Antibody design against a Nitrospinota anti-sigma factor antagonist

This site on the anti-sigma factor antagonist from a Nitrospinota bacterium is largely helical and mixes hydrophobic side chains with charged and hydroxyl groups. An antibody must cover the greasy surface without burying polar groups unpaired. All structures and binding outcomes here come from computer prediction, not experiment.

Target: MKCETRKVGNVTIFGIVGDVVFSHLNEIRETIKKEMAEATTNKFLLDLTKVGMIDSAGVGFIVSVYKTVLSNKGSFALINPNEAVESVLQTVGLTRLFKVFESEDEAIKAI

Starting antibody Fv: VH: QVQLQQSGTELVMPGASVKMSCKASGYEDDFDSMHWVKQRPGQGLEWIGSIYPPNSGTSHNEKFKGKATLTVDESSSTAYMQLSSLTSEDSAVYFCSRTSFEEGDITYWGQGTSVTVSS VL: DIVLTQSPAILSVSPGERVSFSCRASQNVENNLHWYQQRTNESPRLIIKYITALESGIPSRFSGSGSGTDFTLSINSVESEDIADYYCQQELVLWQTFGGGTKLELK

The two are predicted to dock like this:
Amino acid sequence: MKCETRKVGNVTIFGIVGDVVFSHLNEIRETIKKEMAEATTNKFLLDLTKVGMIDSAGVGFIVSVYKTVLSNKGSFALINPNEAVESVLQTVGLTRLFKVFESEDEAIKAI
Amino acid sequence: QVQLQQSGTELVMPGASVKMSCKASGYEDDFDSMHWVKQRPGQGLEWIGSIYPPNSGTSHNEKFKGKATLTVDESSSTAYMQLSSLTSEDSAVYFCSRTSFEEGDITYWGQGTSVTVSS
Amino acid sequence: DIVLTQSPAILSVSPGERVSFSCRASQNVENNLHWYQQRTNESPRLIIKYITALESGIPSRFSGSGSGTDFTLSINSVESEDIADYYCQQELVLWQTFGGGTKLELK
């Protein structure tokens, strides 16, 4: 599992490759925590295009990122979860907390 | 370090309602999930429902819809469960639990609240 | 609705023996399966999370395995302090299901 960080204007995008599950989270968590601490802006996107599945730990991780962004008065959204991942997010009610976009371009315009 | 302190034993009459509490101390994470579990004497664990403070979302075991009402007071780090229309089948120990995302999904349990429904 | 079926209902073993607990899910739960220990008059205690991950402070004689719908908790060499009820649990944030439990007792 990898996290690929990229920047578009004042927006930082975390592209996750692989499953967002308990066994993979330690590396991603540390990478994203470092990148957010070093960021000069407060707009963040989590790109789920290459994510196959998410477990309960993965949901908790997304919430923790959102919480960190919110505490710094920033903006947060998700990009392009597959049907399985989006179904989980809807079931737990997280789509009411932050927006989910089908493309990076739409997400950047909205935040 | 993190403790979940549950309210004390309840002795109640059939048809009444009871409201019990579960207070977290020594921990300040606002995005934890809170869960309630029933255990009748000599029987197994039965999930009642859960609440997610960030959006006040709740879910219930179908068996407990209409029986259990879950709320949370984030300012006091206290979750509540109210049981209505009590019968002898509601006599049980009720546990709360909390999952902490910061510590890699560590789950904490309260000591349980005993409810006895008697005439 | 997900149903978790644990078998057998009771395991009777001698100290030092290896024991295994079975949990079968009615549908694929992926890796969202956990194991709890509950000693008499105590709260449940998480021992294995996400099928195989040993919780902090749990002795290494405990292990978990399985995938999808079939899961196993094992104790390599049973000790007297392991006498308890054992439950499997499926959990996805706001949704949980417990198995019916397996009682471990000494012969």

Numbering is sequential along each chain. Antibody residues carry VH or VL, and unprefixed residues belong to the target. Each variant is built on and compared with the baseline, the best design so far.

VH Glu103Thr + VL Glu91Phe replaces an idle CDR-H3 acid and a CDR-L3 acid hydrogen-bonded to Ser56. The predicted effect is positive, and both swaps enter the baseline. VL Phe91 only grazes Ser56, but the antibody shifts, bringing VH Phe31 onto Leu97 and VH Asn55 to the Gln90 backbone. Shedding charge near a greasy surface may help.

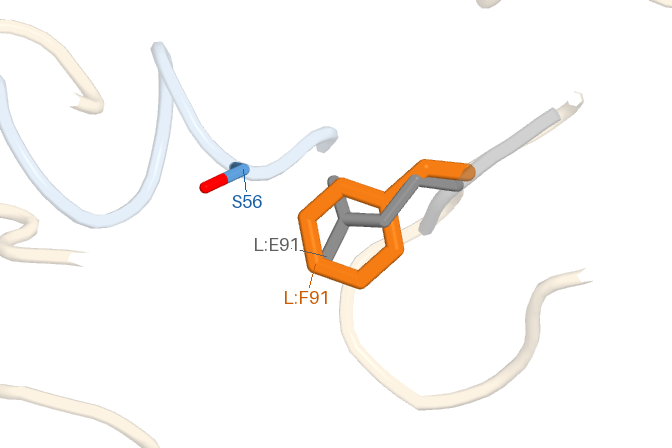
VL Glu91Phe near Ser56, with the old side chain gray, the new one orange and target residues blue. The close-ups each come from a single predicted structure, whose polar contacts are dashed; the text follows the consensus of the predictions, so the two can differ.

In VH Pro54Met + VH Thr58Tyr + VL Tyr50Asn + VL Leu94Ser, the CDR-H2 pair starts with only marginal contacts. VL Tyr50 lies against Phe22 and Ala57 and bonds to the latter's backbone, while VL Leu94 meets Val88 and Thr91. The variant ranks far lower. VH Met54 reaches Leu97, but both smaller, polar VL residues lose their packing, the likely cost.

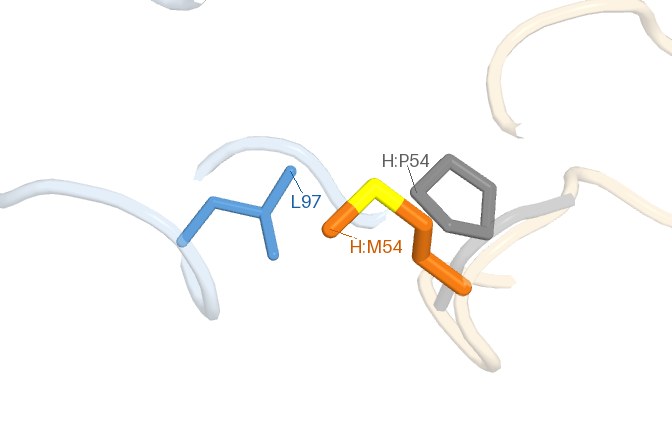
VH Pro54Met beside Leu97.

VH Tyr52Phe + VH Phe101Asn + VL Val93Lys + VL Leu94Phe alters four residues that together cover Asp55, Ser56, Val59, Val88, Thr91 and Val92. It comes out far behind in the prediction. VL Phe94 packs broadly, but VH Asn101 and VL Lys93 only skim the target. Lysine probably suits this valine-rich patch poorly.

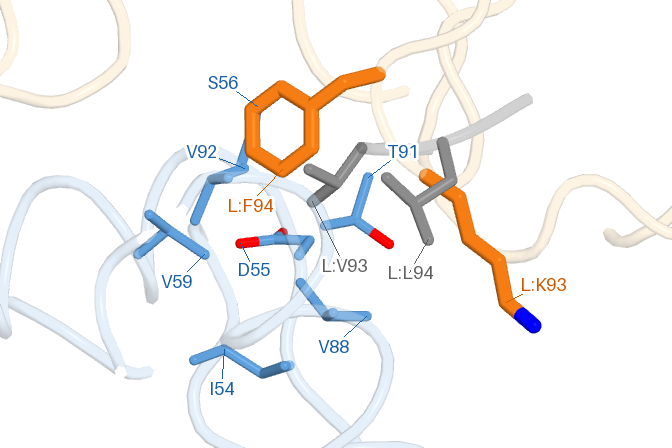
VL Leu94Phe and VL Val93Lys near Ser56, Val59, Val88 and Val92.

VH Tyr52Leu + VH Phe101Met + VH Glu102Asp + VH Asp105Val changes, respectively, a contact with Thr91 and Val92, one with Ser56, Val59 and Val92, a salt bridge to Lys67 and an idle residue. Predicted affinity is about unchanged, and the baseline stays. The bridge disappears, but VH Met101 finds Gly60 and VH Thr103 finds Phe22, perhaps compensating.

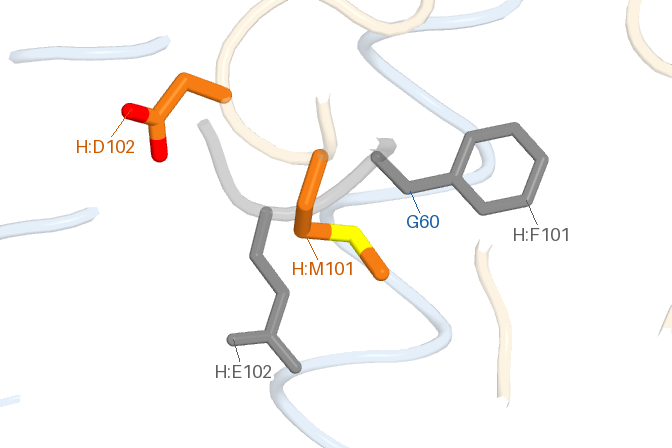
VH Phe101Met and VH Glu102Asp, with Gly60.

VH Gly57Ala + VL Asn31Phe + VL Phe91Val + VL Leu94Met replaces three residues that brush Thr91, Ser23 and Ser56, plus the leucine on Val88 and Thr91. The predicted effect is strongly negative. No reliable binding arrangement emerges, so contacts cannot identify the cause.

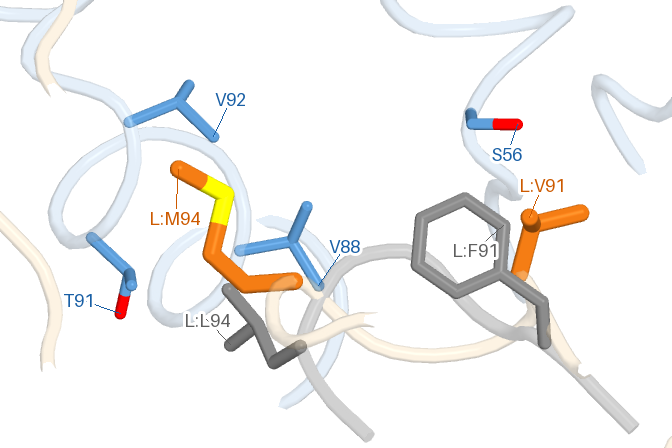
VL Leu94Met and VL Phe91Val, with Ser56, Val88, Thr91 and Val92.

VH Phe31Asp + VH Phe101Gln removes the CDR-H1 ring on Val63, Lys67, Leu94 and Leu97, and the CDR-H3 ring on Ser56, Val59 and Val92. This is expected to reduce affinity sharply. VH Asp31 forms a salt bridge with Lys67, and VH Gln101 touches Gly60. An ion pair apparently cannot replace so much nonpolar contact.

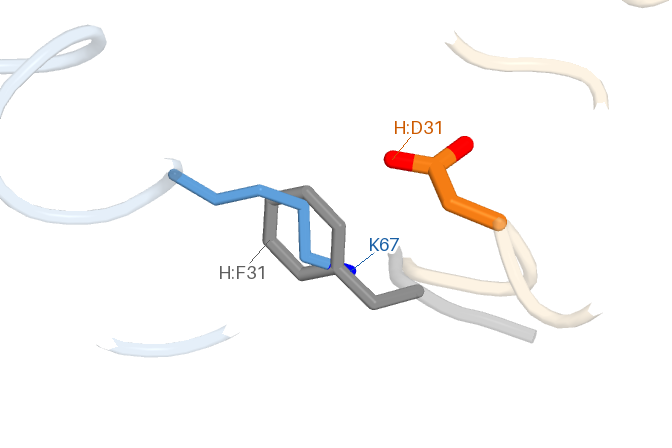
VH Phe31Asp beside Lys67.

VH Asn55Val + VH Asp105Val + VL Ala53Ile + VL Val93Lys involves the asparagine bonded to Gln90, the idle aspartate, an alanine on Phe22 and the valine spanning Asp55, Ser56, Val59 and Val88. The variant ranks lower. VH Val55 packs against Gly93, Arg96 and Leu97, but VL Ile53 hardly meets Phe22 and VL Lys93 loses steady contact, making the VL swaps the likelier cause.

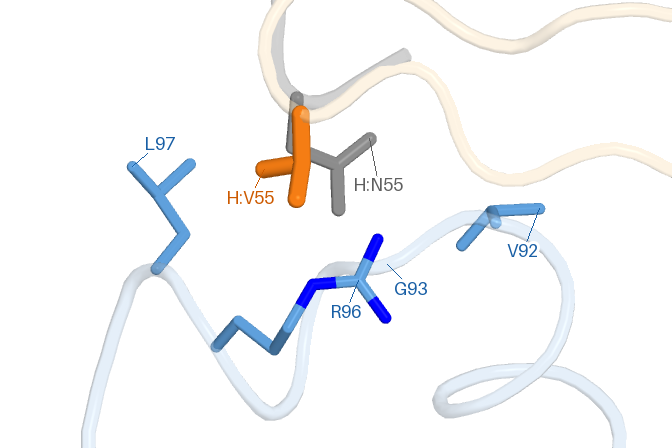
VH Asn55Val near Val92, Gly93, Arg96 and Leu97.

VL Tyr50Leu + VL Leu92Ile changes the CDR-L2 tyrosine on Phe22 and Ala57 and a CDR-L3 leucine on Asp55. It comes out far behind in the prediction, and the model cannot place it reliably. Leucine lacks tyrosine's ring and hydroxyl, which may matter, though neither swap is tested alone.

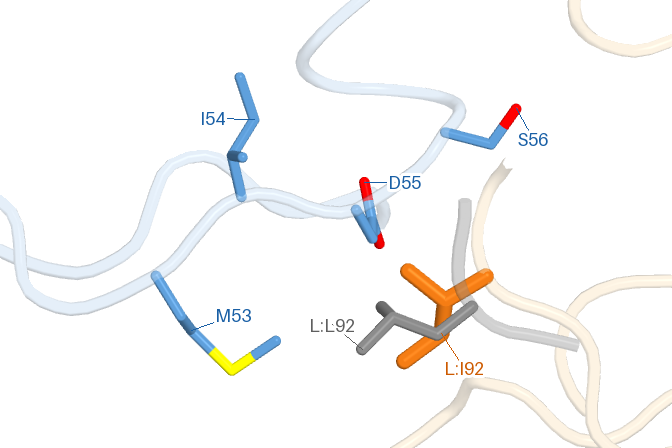
VL Leu92Ile near Met53, Ile54, Asp55 and Ser56.

VH Phe31Tyr + VH Tyr52Arg + VH Gly57Ala + VH Phe101Glu alters three rings on the surface running from Val59 to Leu97, and the glycine near Thr91. The predicted effect is strongly negative, with no dependable pose. Two new charges facing hydrophobic residues are a plausible cause.

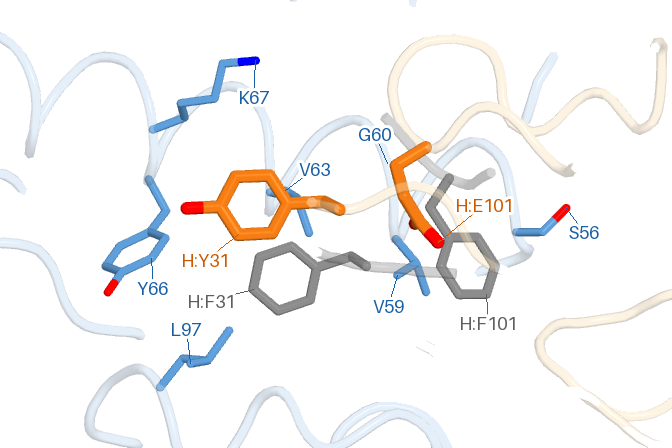
VH Phe31Tyr and VH Phe101Glu, with Val59, Val63, Lys67 and Leu97.

VH Phe31Leu + VH Tyr52Ile makes aliphatic both the ring between Val63 and Leu97 and the ring on Thr91 and Val92. The pair is expected to reduce affinity. VH Leu31 keeps only a backbone hydrogen bond to Lys67, and VH Ile52 just grazes Leu94. Hydrophobicity without the rings' breadth seems insufficient.

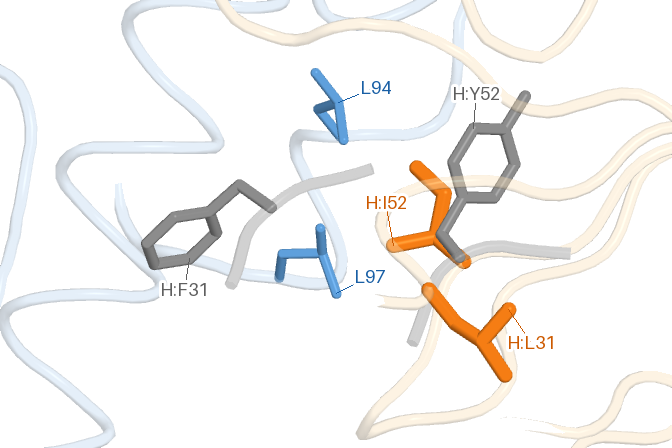
VH Phe31Leu and VH Tyr52Ile near Leu94 and Leu97.

VL Glu30Asn + VL Tyr50Ile changes a glutamate that brushes Met53 and the tyrosine on Phe22 and Ala57. The variant ranks far lower and has no trustworthy pose. The tyrosine, which makes far more contact, is the likelier loss.

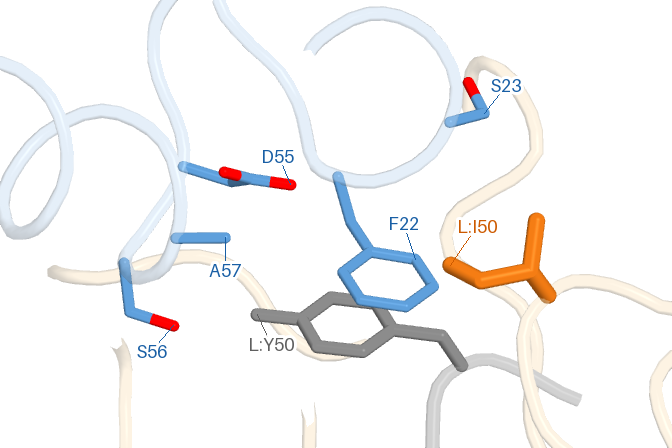
VL Tyr50Ile, with Phe22, Asp55 and Ala57.

VH Phe31Ile + VH Phe101Tyr + VL Tyr50Trp + VL Phe91Pro replaces rings at Val63 and Leu97, at Val59 and Val92, at Phe22 and Ala57, and near Ser56. The predicted effect is strongly negative. VH Ile31 loses both target leucines, VH Tyr101 keeps only Val59, and VL Trp50 packs without the Ala57 hydrogen bond. These losses probably add up.

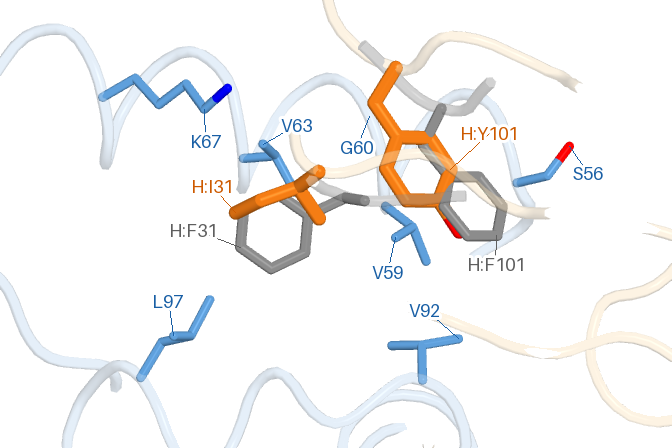
VH Phe31Ile and VH Phe101Tyr near Val59, Val63, Lys67 and Leu97.

VH Ser33Phe + VH Tyr52Phe + VL Glu30Arg + VL Leu94Ile changes an idle CDR-H1 serine, the tyrosine on Thr91 and Val92, the glutamate near Met53 and the leucine on Val88 and Thr91. It comes out ahead in the prediction and becomes the baseline. The antibody shifts: VH Phe33 and VL Ile94 meet Val92, VH Phe52 covers Leu94 and Leu97, VL Arg30 lies on Met53, and VL Asn31 bonds to Asp55. Fuller hydrophobic coverage may explain the gain, though no swap is isolated.

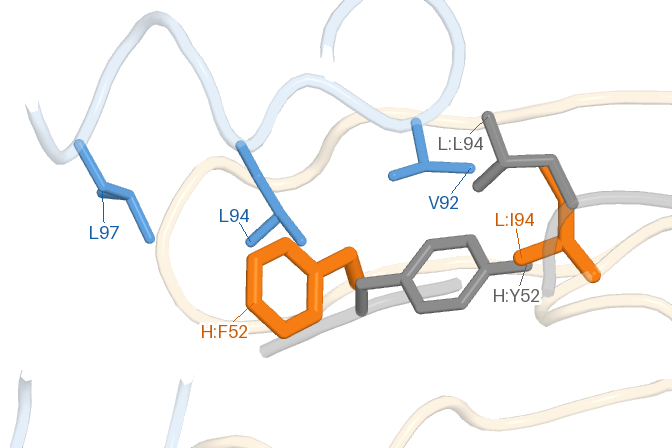
VH Tyr52Phe and VL Leu94Ile near Val92, Leu94 and Leu97.

VH Thr103Arg + VL Ala53Gly alters two small residues that now both rest on Phe22. The variant is expected to reduce affinity greatly. The arginine hardly touches the ring, the glycine loses it, and the VL Asn31 bond to Asp55 disappears. Phe22 seems to prefer compact neighbors that can still reach it.

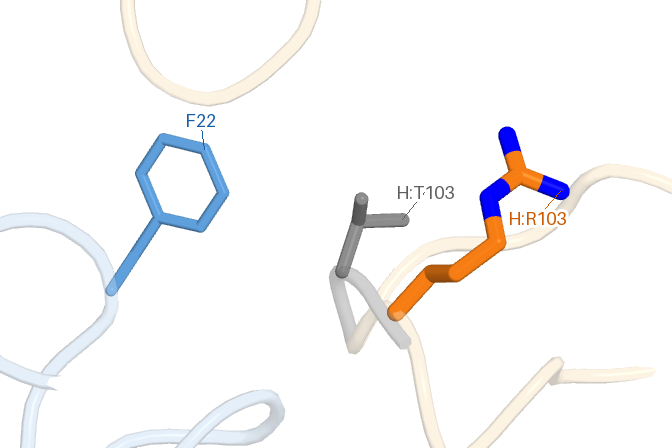
VH Thr103Arg beside Phe22.

VH Gly57Leu + VH Gly104Ser + VL Asn31Tyr + VL Phe91Tyr changes glycines near Arg96 and Ala57, the asparagine bonded to Asp55 and the ring on Ser56. It ranks far lower. VH Leu57 gains packing on Arg96 and Leu97, but VL Tyr31 loses the Asp55 bond, and the shifted pose breaks contacts of VH Asp29 with Lys67 and VH Phe31 with Val63 and Tyr66. The added bulk may displace these anchors.

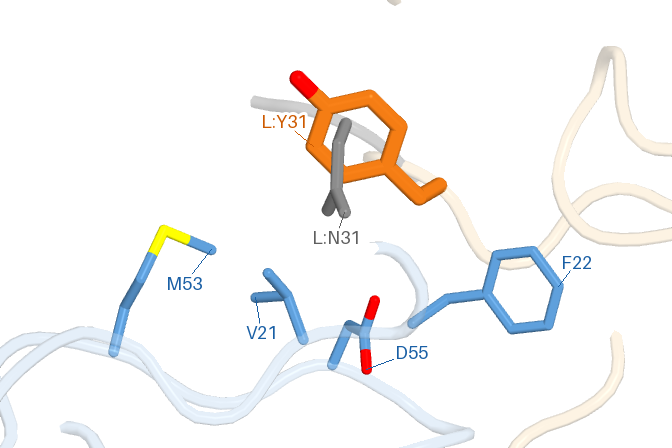
VL Asn31Tyr near Phe22, Met53 and Asp55.

VH Asn55Val + VH Gly57His replaces the CDR-H2 asparagine now bonded to the Gly93 backbone and the glycine near Arg96. The pair is expected to enhance affinity and joins the baseline. VH Val55 packs on Arg96 and Leu97 and bonds to Arg96 through its own backbone. VH His57 covers Val92 and Gly93 and hydrogen-bonds to Arg96 and the Thr91 backbone. Combining packing with polar partners likely suits this helix end.

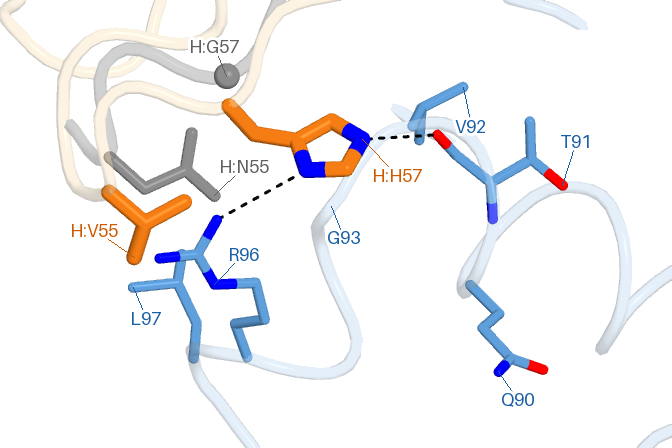
VH Gly57His and VH Asn55Val near Thr91, Val92, Gly93, Arg96 and Leu97.

VH Asp30Ser + VL Ala53Ile changes an aspartate with no steady contact and the alanine on Phe22. The predicted effect is negative, so the baseline stays. VL Ile53 still meets Phe22, but hydrogen bonds from VL Tyr50 to Ala57 and VL Asn31 to Asp55 vanish. The larger side chain may nudge these loops out of position.

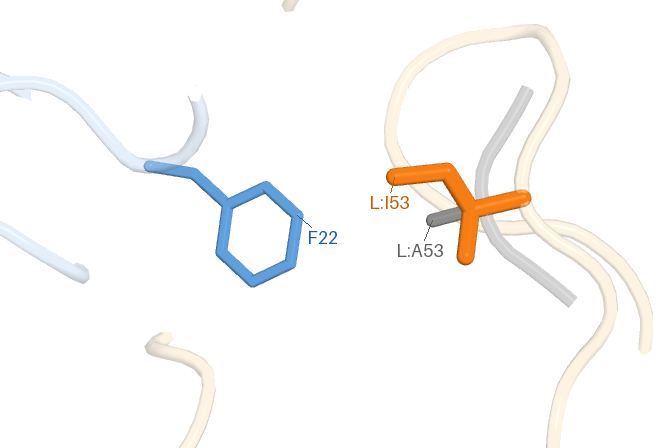
VL Ala53Ile beside Phe22.

The best design carries VH Ser33Phe + VH Tyr52Phe + VH Asn55Val + VH Gly57His + VH Glu103Thr + VL Glu30Arg + VL Glu91Phe + VL Leu94Ile. It ranks far higher than the start, with a confidently predicted interface.

Final antibody Fv: VH: QVQLQQSGTELVMPGASVKMSCKASGYEDDFDFMHWVKQRPGQGLEWIGSIFPPVSHTSHNEKFKGKATLTVDESSSTAYMQLSSLTSEDSAVYFCSRTSFETGDITYWGQGTSVTVSS VL: DIVLTQSPAILSVSPGERVSFSCRASQNVRNNLHWYQQRTNESPRLIIKYITALESGIPSRFSGSGSGTDFTLSINSVESEDIADYYCQQFLVIWQTFGGGTKLELK

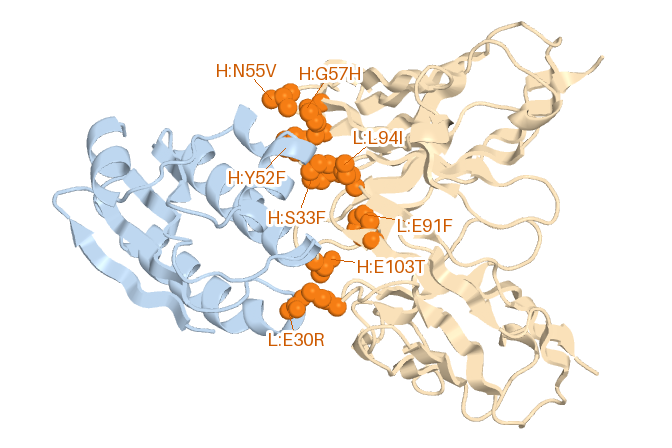
The final complex, with the target pale blue, the antibody pale orange and side chains that differ from the start as orange spheres.

The predictions favor broad nonpolar coverage from Val59 and Val63 across to Val92, Leu94 and Leu97, supplied by phenylalanines at VH 31, 33 and 52 and by VL Val93, VL Ile94 and VL Trp95. VH 101 appears to accept phenylalanine or methionine. Near Arg96, they favor VH Val55 paired with the hydrogen-bonding VH His57. Around Phe22, Asp55, Ser56 and Ala57, they favor VL Tyr50 with its ring and hydroxyl, a small VL Ala53, a polar VL Asn31 and VL Phe91.

Because swaps come in groups, these preferences are inferences. The predictions argue against replacing VH Phe31 or VL Tyr50, resizing VL Ala53, putting a ring at VL 31, or introducing charges against the hydrophobic patch.